Side-chain substitutions in a minibinder against gpx1

The target is the glutathione peroxidase-like peroxiredoxin gpx1.

Target sequence: MSHFYDLAPKDKDGNPFPFSNLKGKVVLVVNTASKCGFTPQYKGLEALYQKYKDRGFIILGFPCNQFGNQEPGSDEEIAQFCQKNYGVTFPVLAKINVNGDNVDPVYQFLKSQKKQLGLERIKWNFEKFLVNRQGQVIERYSSISKPEHLENDIESVL

Starting binder, a 65-residue minibinder: MLSRRETREEYRRRRLERNPNMPREDLEVNTEFFMIVLRYFYPDRDHDGRYTLDEVMEVFDFLFR

Predicted structure:
């Protein structure tokens, strides 16, 4: 039984988002920002979500201000930005820390399961973690990995 | 034209200008990530390639847009 399903980060309204409700789904977890050269990746992420959501796939966006201070807004402002500018329909949750002293439990878990370049540390905006239907982290992708290039890996665990 | 070493040094200098208190470990990790993105933009310089200051700044501006 994966500890992934014991996690319950907050949604944009401050309510618990229990990962126990994600049992049996393939999950892509992404740390995001509104003011980054990689922010247009939201389009590719939404396309992945639309392509696979009816086959048990979900994307979770975690806004984070730790890379270049590129996500300064409130949770409500961030959610509105994503919907209005990129048509995002997958959950964008509350802003969190992914490195340092106050790492959100979701990223404590994800980083413990998969390293990038030998390091647990998140390096920039739009890193991705792919979690299979059993809550196991099977792959981690750097910011330069475009969402459309993840399709084969997603297919392999659907 | 900057060597890979000179590019790292230029990037580190600019990052410390923006955040003088950046922890050394964070700076080292962020610098290596920058070099990865730079290679992604300019892949024909994979080994002993050199970068112009304009190329370095283009990638810097991309990241800090």
């Amino acid at each position: 039984m994966s500890h992934f399903y014991d996690l319950a980060p907050k949604d944009k309204d401050g309510n618990p988002f229990p990962f126990s409700n994600l049992k049996g789904k393939v999950v892509l977890v992404v740390n995001t920002a509104s003011k980054c050269g990689f922010t247009p990746q939201y389009k590719g992420l939404e396309a992945l979500y639309q392509k696979y959501k009816d086959r048990g796939f979900i994307i979770l966006g975690f806004p984070c201000n730790q890379f270049g201070n590129q996500e300064p807004g409130s949770d409500e402002e961030i959610a509105q930005f994503c919907q209005k500018n990129y048509g995002v329909t997958f959950p964008v949750l509350a802003k969190i820390n992914v490195n340092g002293d106050n790492v959100d439990p979701v990223y404590q878990f994800l980083k413990s399961q998969k390293k990038q370049l030998g390091l647990e540390r998140i390096k920039w905006n739009f890193e991705k973690f792919l979690v299979n239907r059993q809550g196991q982290v099977i792959e981690r992708y750097s910011s330069i990995s475009k969402p459309e290039h993840l399709e084969n890996d997603i297919e392999s665990v659907l | 034209m900057l060597s890979r070493r000179e590019t790292r040094e230029e990037y580190r200098r600019r990052r410390l200008e923006r955040n003088p208190n950046m922890p050394r470990e964070d700076l080292e990790v962020n610098t290596e990530f920058f070099m990865i993105v730079l290679r992604y933009f300019y892949p024909d310089r994979d080994h002993d390639g050199r970068y112009t200051l304009d190329e370095v700044m283009e990638v810097f501006d991309f990241l800090f847009r």

All structures here are predicted, and every effect on binding is computed from them rather than measured.

The starting binder serves as the reference until a mutant betters it. The first mutant has alanine in place of Thr31, leucine in place of Ile36 and methionine in place of Phe64. In the binder's second helix, Thr31 has no lasting contact and Ile36 rests on target Leu117; Phe64, in the fourth helix, lies against target Gly68 and Trp124. Predicted affinity falls. Leu36 only grazes target Leu117 and Ile144, and Met64 keeps Trp124 but loses Gly68. Thinner packing may be responsible, though no single substitution can be blamed.

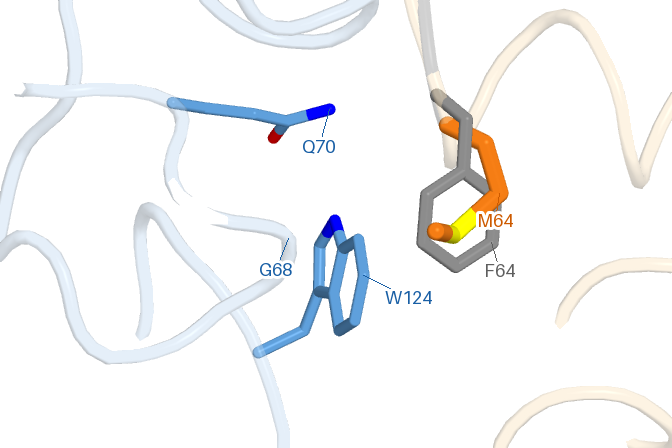
Methionine in place of Phe64 near target Gly68, Gln70 and Trp124, with the old side chain gray, the new one orange and target residues blue. Only one of the repeated predictions is pictured each time, with dashes for its possible hydrogen bonds; the text follows the consensus of the predictions, so the two can differ.

The next mutant has aspartate in place of Glu25, histidine in place of Phe62 and glutamine in place of Arg65. Glu25 and Arg65 only brush the target, whereas Phe62, in the fourth helix, covers target Gly37 and Phe38 and makes a backbone-to-backbone hydrogen bond with Gly37. The mutant is predicted to bind far more loosely, and no reliable complex emerges. Losing the phenylalanine's fit is a plausible cause.

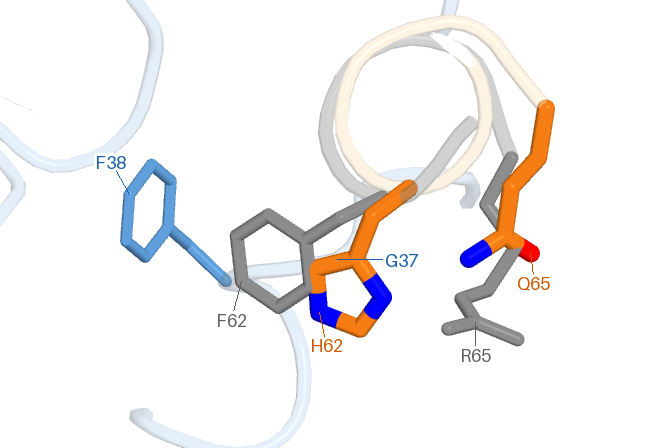
Histidine at 62 and glutamine at 65, laid onto the reference pose beside target Gly37 and Phe38.

Aspartate in place of Pro23 is combined with alanine in place of Val29 and leucine in place of Ile36. Pro23 sits in a loop with no steady partner, Val29 in the second helix meets target Leu119, Arg121 and Lys123, and Ile36 meets Leu117. Modelled binding is essentially unchanged. Asp23 forms a salt bridge with target Arg121 and Leu36 reaches both Leu117 and Ile144, but Ala29 retains only Lys123. The gains and losses may cancel.

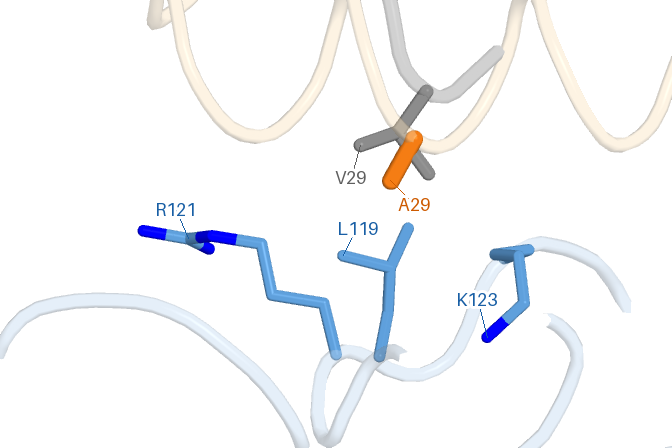
Alanine in place of Val29, with target Leu119, Arg121 and Lys123.

Another mutant has methionine in place of Glu25 and tryptophan in place of both Tyr40 and Leu63. Glu25 skims target Arg121 and Tyr40, in the second helix, leans on Ile144. Leu63, in the fourth, touches target Phe38 and Trp124, with a backbone hydrogen bond to Gln70. The calculation points to a large loss in affinity and leaves the pose uncertain. A bulky indole may not fit where leucine meets two aromatic rings.

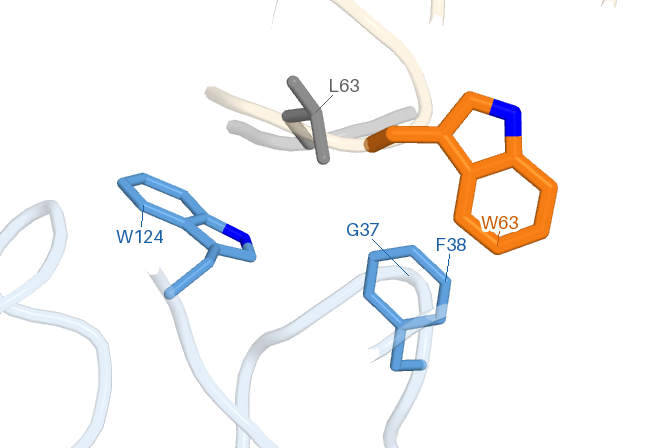
Tryptophan in place of Leu63, with target Gly37, Phe38 and Trp124.

Glutamine in place of Asn30 comes with alanine in place of Phe33 and glutamate in place of Phe64. In the second helix, Asn30 grazes target Lys123 and Trp124, while Phe33 lies firmly against both and against Ser143. Phe64 covers Gly68 and Trp124. These substitutions weaken predicted binding. Gln30 settles on target Phe67 and Trp124, but Ala33 keeps only Lys123 and Glu64 hardly reaches the surface. Removing two hydrophobic partners of Trp124 probably outweighs the gain.

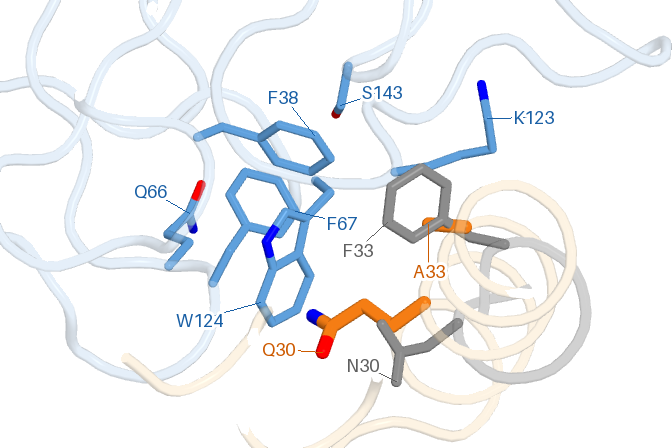
Alanine at 33 and glutamine at 30, with target Phe67, Lys123, Trp124 and Ser143.

Alanine in place of Phe33 appears again, with tyrosine in place of Phe62 and lysine in place of Phe64. Between them, the three original rings cover target Gly37, Phe38, Gly68, Lys123, Trp124 and Ser143. Predicted affinity drops steeply, with no dependable pose. A truncation, an added hydroxyl and a new charge could each disturb nonpolar packing, and their effects cannot be separated.

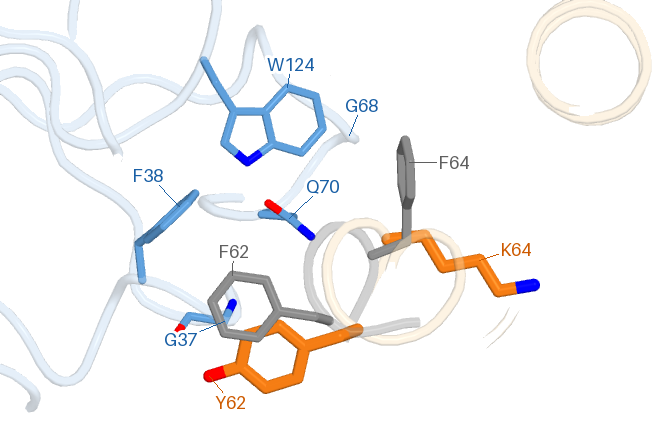
Tyrosine at 62 and lysine at 64, laid onto the reference pose near target Gly37, Phe38, Gly68 and Trp124.

The next mutant has proline in place of Asn30, lysine in place of Phe33 and tryptophan in place of Tyr40. Asn30 lightly and Phe33 closely contact target Lys123 and Trp124, and Tyr40 contacts Ile144. It is expected to bind much more loosely, and the model cannot place it with confidence. Proline may distort the second helix, and the new lysine would put a positive charge beside target Lys123.

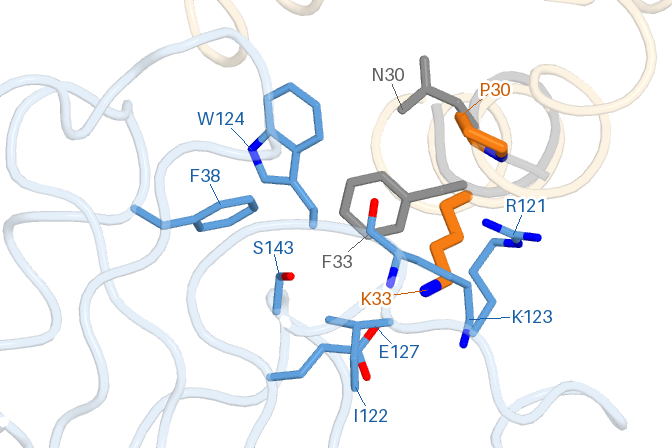
Lysine at 33 and proline at 30, laid onto the reference pose near target Arg121, Lys123 and Trp124.

Alanine in place of Val29 is next joined by isoleucine in place of Phe33 and lysine in place of Tyr40. The original residues span the target from Leu119 and Arg121, across Lys123 and Trp124, to Ser143 and Ile144. Modelled binding deteriorates. Ala29 holds only Lys123, Ile33 loses Ser143, and Lys40 scarcely touches Ile144. Binder Glu25, Asn30 and Ile36 pick up contacts, apparently too little to compensate.

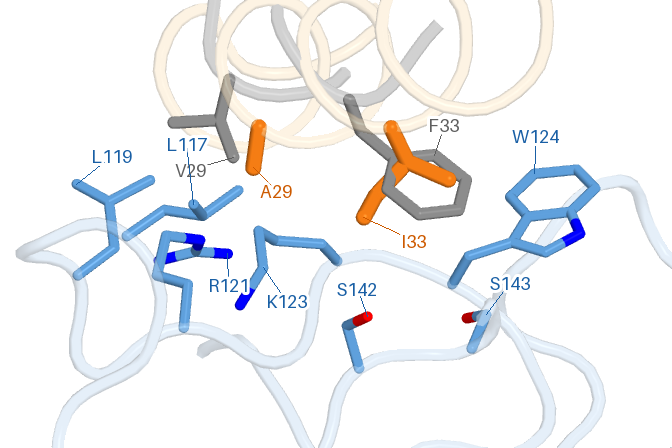
Isoleucine at 33 and alanine at 29, with target Leu119, Arg121, Lys123, Trp124 and Ser143.

A further mutant has arginine in place of Asp26, methionine in place of Phe33 and leucine in place of Phe62. Asp26, in the second helix, forms a salt bridge with target Arg121; Phe33 lies on Lys123, Trp124 and Ser143, and Phe62 on Gly37 and Phe38. The prediction is a large loss in affinity, without a trustworthy complex. The charge reversal likely turns attraction into repulsion, and leucine may poorly replace a flat ring against glycine.

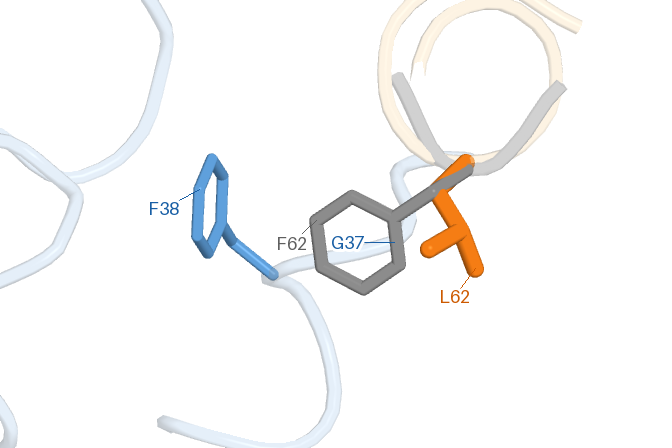
Leucine in place of Phe62, laid onto the reference pose beside target Gly37 and Phe38.

Alanine in place of Phe33 now accompanies leucine in place of Ile36 and phenylalanine in place of Leu63. Phe33 and Leu63 both bear on target Trp124, Leu63 also on Phe38, and Ile36 on Leu117. The substitutions greatly weaken computed binding and leave no settled pose. Leu36 has been tolerated before, so suspicion falls on a gap at 33 and crowding at 63.

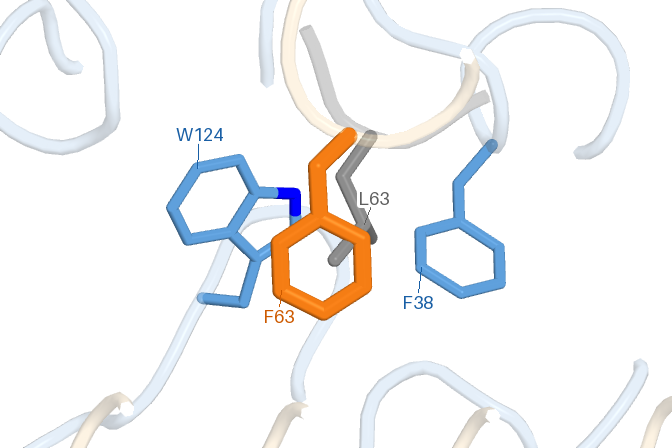
Phenylalanine in place of Leu63, laid onto the reference pose with target Phe38 and Trp124.

Another mutant has glutamine in place of Glu25, asparagine in place of Phe33 and serine in place of Phe62. Glu25 just reaches target Arg121, while the rings cover the patches around Trp124 and Phe38. Predicted affinity is far lower, and the binder's position is unresolved. Small polar groups are probably poor substitutes on these aromatic surfaces.

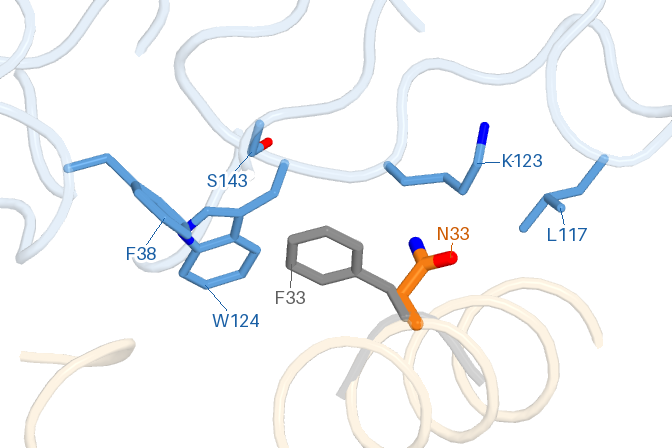
Asparagine in place of Phe33, laid onto the reference pose near target Phe38, Lys123, Trp124 and Ser143.

Glutamate in place of Asn19 is combined with aspartate in place of Pro23 and methionine in place of Phe64. Asn19 and Pro23 are loop residues without steady contacts, and Phe64 meets target Gly68 and Trp124. This mutant is predicted to bind more tightly and becomes the reference, with all three substitutions carried forward. Met64 keeps both partners, Glu19 brushes target Gly68 and Asn69, and Asp23 has no lasting partner. Elsewhere, binder Arg15 meets Trp124, Glu25 meets Arg121, and Asn30 hydrogen-bonds to the backbone of Lys123. Since Met64 also occurs in a mutant that fared worse, the acidic loop may be what helps, perhaps by reseating the binder.

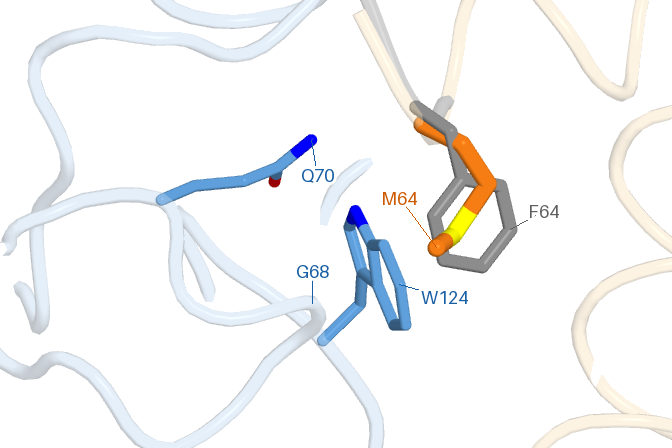
Methionine in place of Phe64, with target Gly68, Gln70 and Trp124.

The new reference receives alanine in place of Val29 and leucine in place of both Phe33 and Ile36. Here Val29 contacts target Leu119, Arg121 and Lys123, Phe33 contacts Phe38, Lys123, Trp124 and Ser143, and Ile36 only skims Leu117 and Ile144. Modelled binding improves, and this mutant becomes the reference. Ala29 keeps Arg121 and Lys123, Leu33 keeps Lys123 and Trp124, and Leu36 presses on Leu117 and Ile144. Binder Glu19 gains a hydrogen bond to target Asn69. Smaller side chains may let the helix sit closer, but Ala29 with Leu36 gave no net gain earlier, so the benefit seems to depend on the combination.

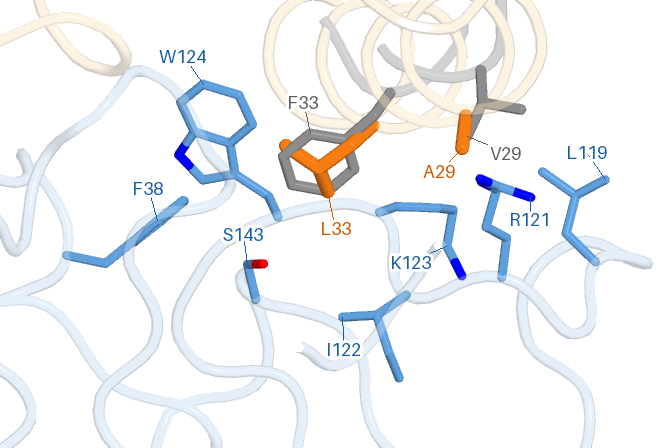
Leucine at 33 and alanine at 29, with target Phe38, Leu119, Arg121, Lys123 and Trp124.

The next mutant has phenylalanine in place of Tyr11, histidine in place of Tyr40 and alanine in place of Asp46. Tyr11, in the first helix, grazes target Trp124, Tyr40 leans on Ile144, and Asp46, in the third, has no steady contact. The calculation suggests no real difference in affinity, and the reference stands. His40 still rests on Ile144, so a smaller ring apparently can serve, while Phe11 and Ala46 have no lasting partners.

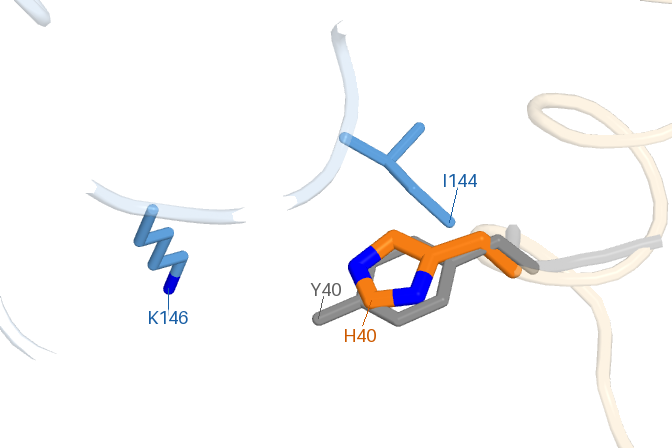
Histidine in place of Tyr40, with target Ile144 and Lys146.

Histidine in place of Tyr40 recurs with alanine in place of Glu9 and isoleucine in place of Met22. Tyr40 contacts target Ile144, but neither Glu9 in the first helix nor Met22 in the loop steadily touches the target. The substitutions sharply weaken predicted binding, and no convincing pose remains. Contacts do not explain this; with His40 just tolerated, the other two may disturb the binder's own shape.

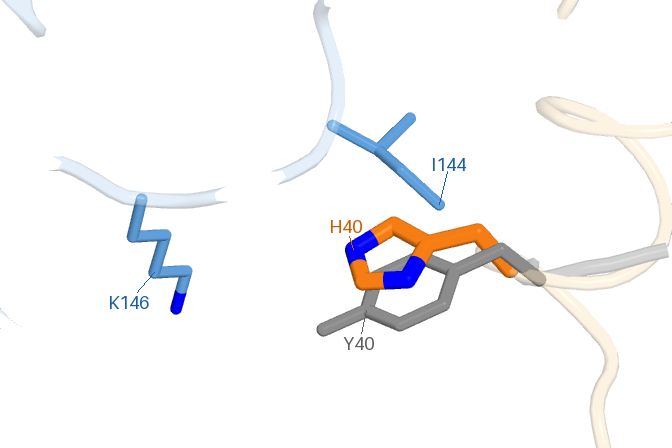
Histidine in place of Tyr40 in this mutant, beside target Ile144 and Lys146.

Threonine in place of Asp23 comes with lysine in place of Asp26 and alanine in place of Met64. In the current reference both aspartates form salt bridges with target Arg121, and Met64 lies on Trp124. Predicted affinity suffers a large loss, with no reliable complex. The likely causes are the removal of both acids, a positive charge facing the arginine, and less cover for the tryptophan.

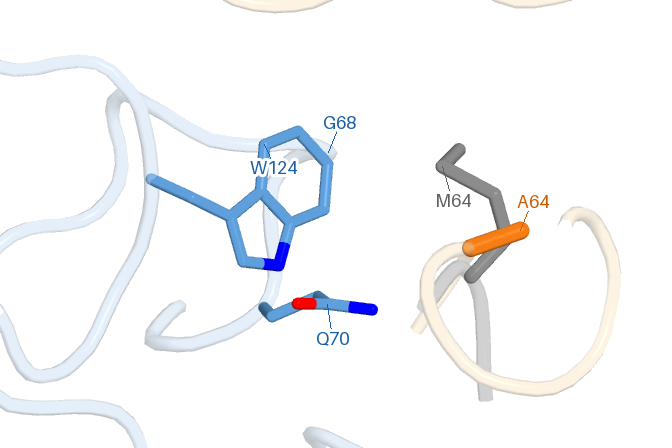
Alanine in place of Met64, laid onto the reference pose near target Gly68, Gln70 and Trp124.

A further mutant has lysine in place of Glu25, valine in place of Ala29 and phenylalanine in place of Leu63. Glu25 now forms a salt bridge with target Arg121, Ala29 touches Arg121 and Lys123, and Leu63 meets Phe38, Trp124 and Gln70. It is predicted to bind far more loosely, in no well-defined pose. Valine served at 29 in earlier references, so charge reversal and crowding at 63 are the likelier causes.

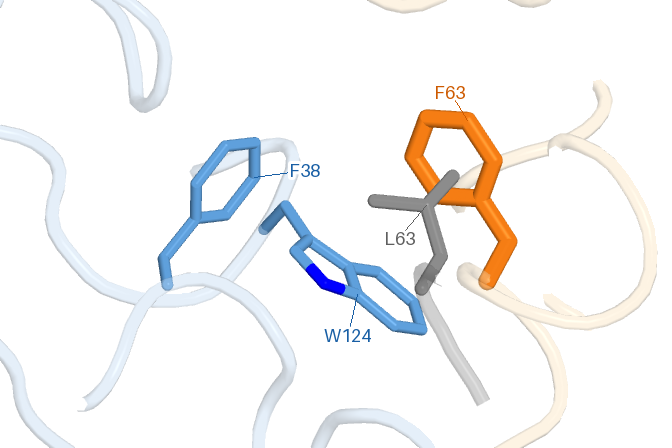
Phenylalanine in place of Leu63, with target Phe38 and Trp124.

The best design overall is therefore the reference carrying Glu19, Asp23, Ala29, Leu33, Leu36 and Met64. Its modelled interface is confident, and it is predicted to bind far better than the starting binder.

Final sequence: MLSRRETREEYRRRRLEREPNMDREDLEANTELFMLVLRYFYPDRDHDGRYTLDEVMEVFDFLMR

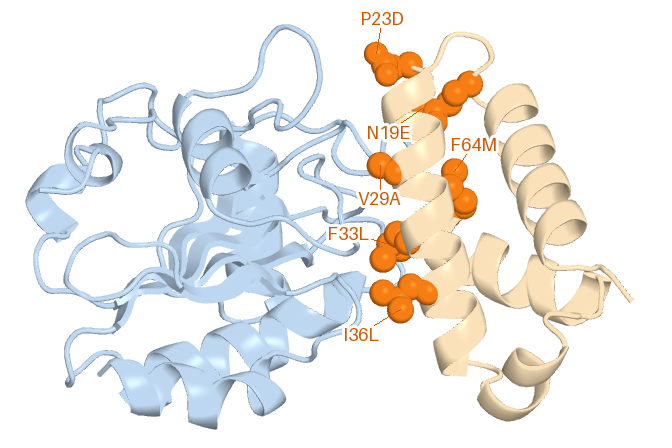
The final complex, with the target pale blue, the binder pale orange and the substituted side chains as orange spheres.

The predictions favor a binder that surrounds target Trp124 with nonpolar side chains and meets target Arg121 with acids. Leu33, Leu63 and Met64 supply that packing, helped by Arg15 and by Asn30, which also hydrogen-bonds to the backbone of target Lys123. Asp23, Glu25 and Asp26 all form salt bridges with Arg121, Ala29 fits alongside, and Glu19 reaches target Asn69. Phe62 and Leu63 cover target Phe38 and make backbone hydrogen bonds to Gly37 and Gln70; every mutant altering either fares far worse, though always with other substitutions present. Around target Leu117 and Ile144, the models favor leucine at 36, valine at 37 and a modest ring, tyrosine or histidine, at 40.

They disfavor positive charge at binder positions 25 and 26, tiny or polar residues at 33 and 64, aromatic bulk at 63 and proline within the second helix. Even residues away from the interface, such as Glu9 and Met22, may not be free to change.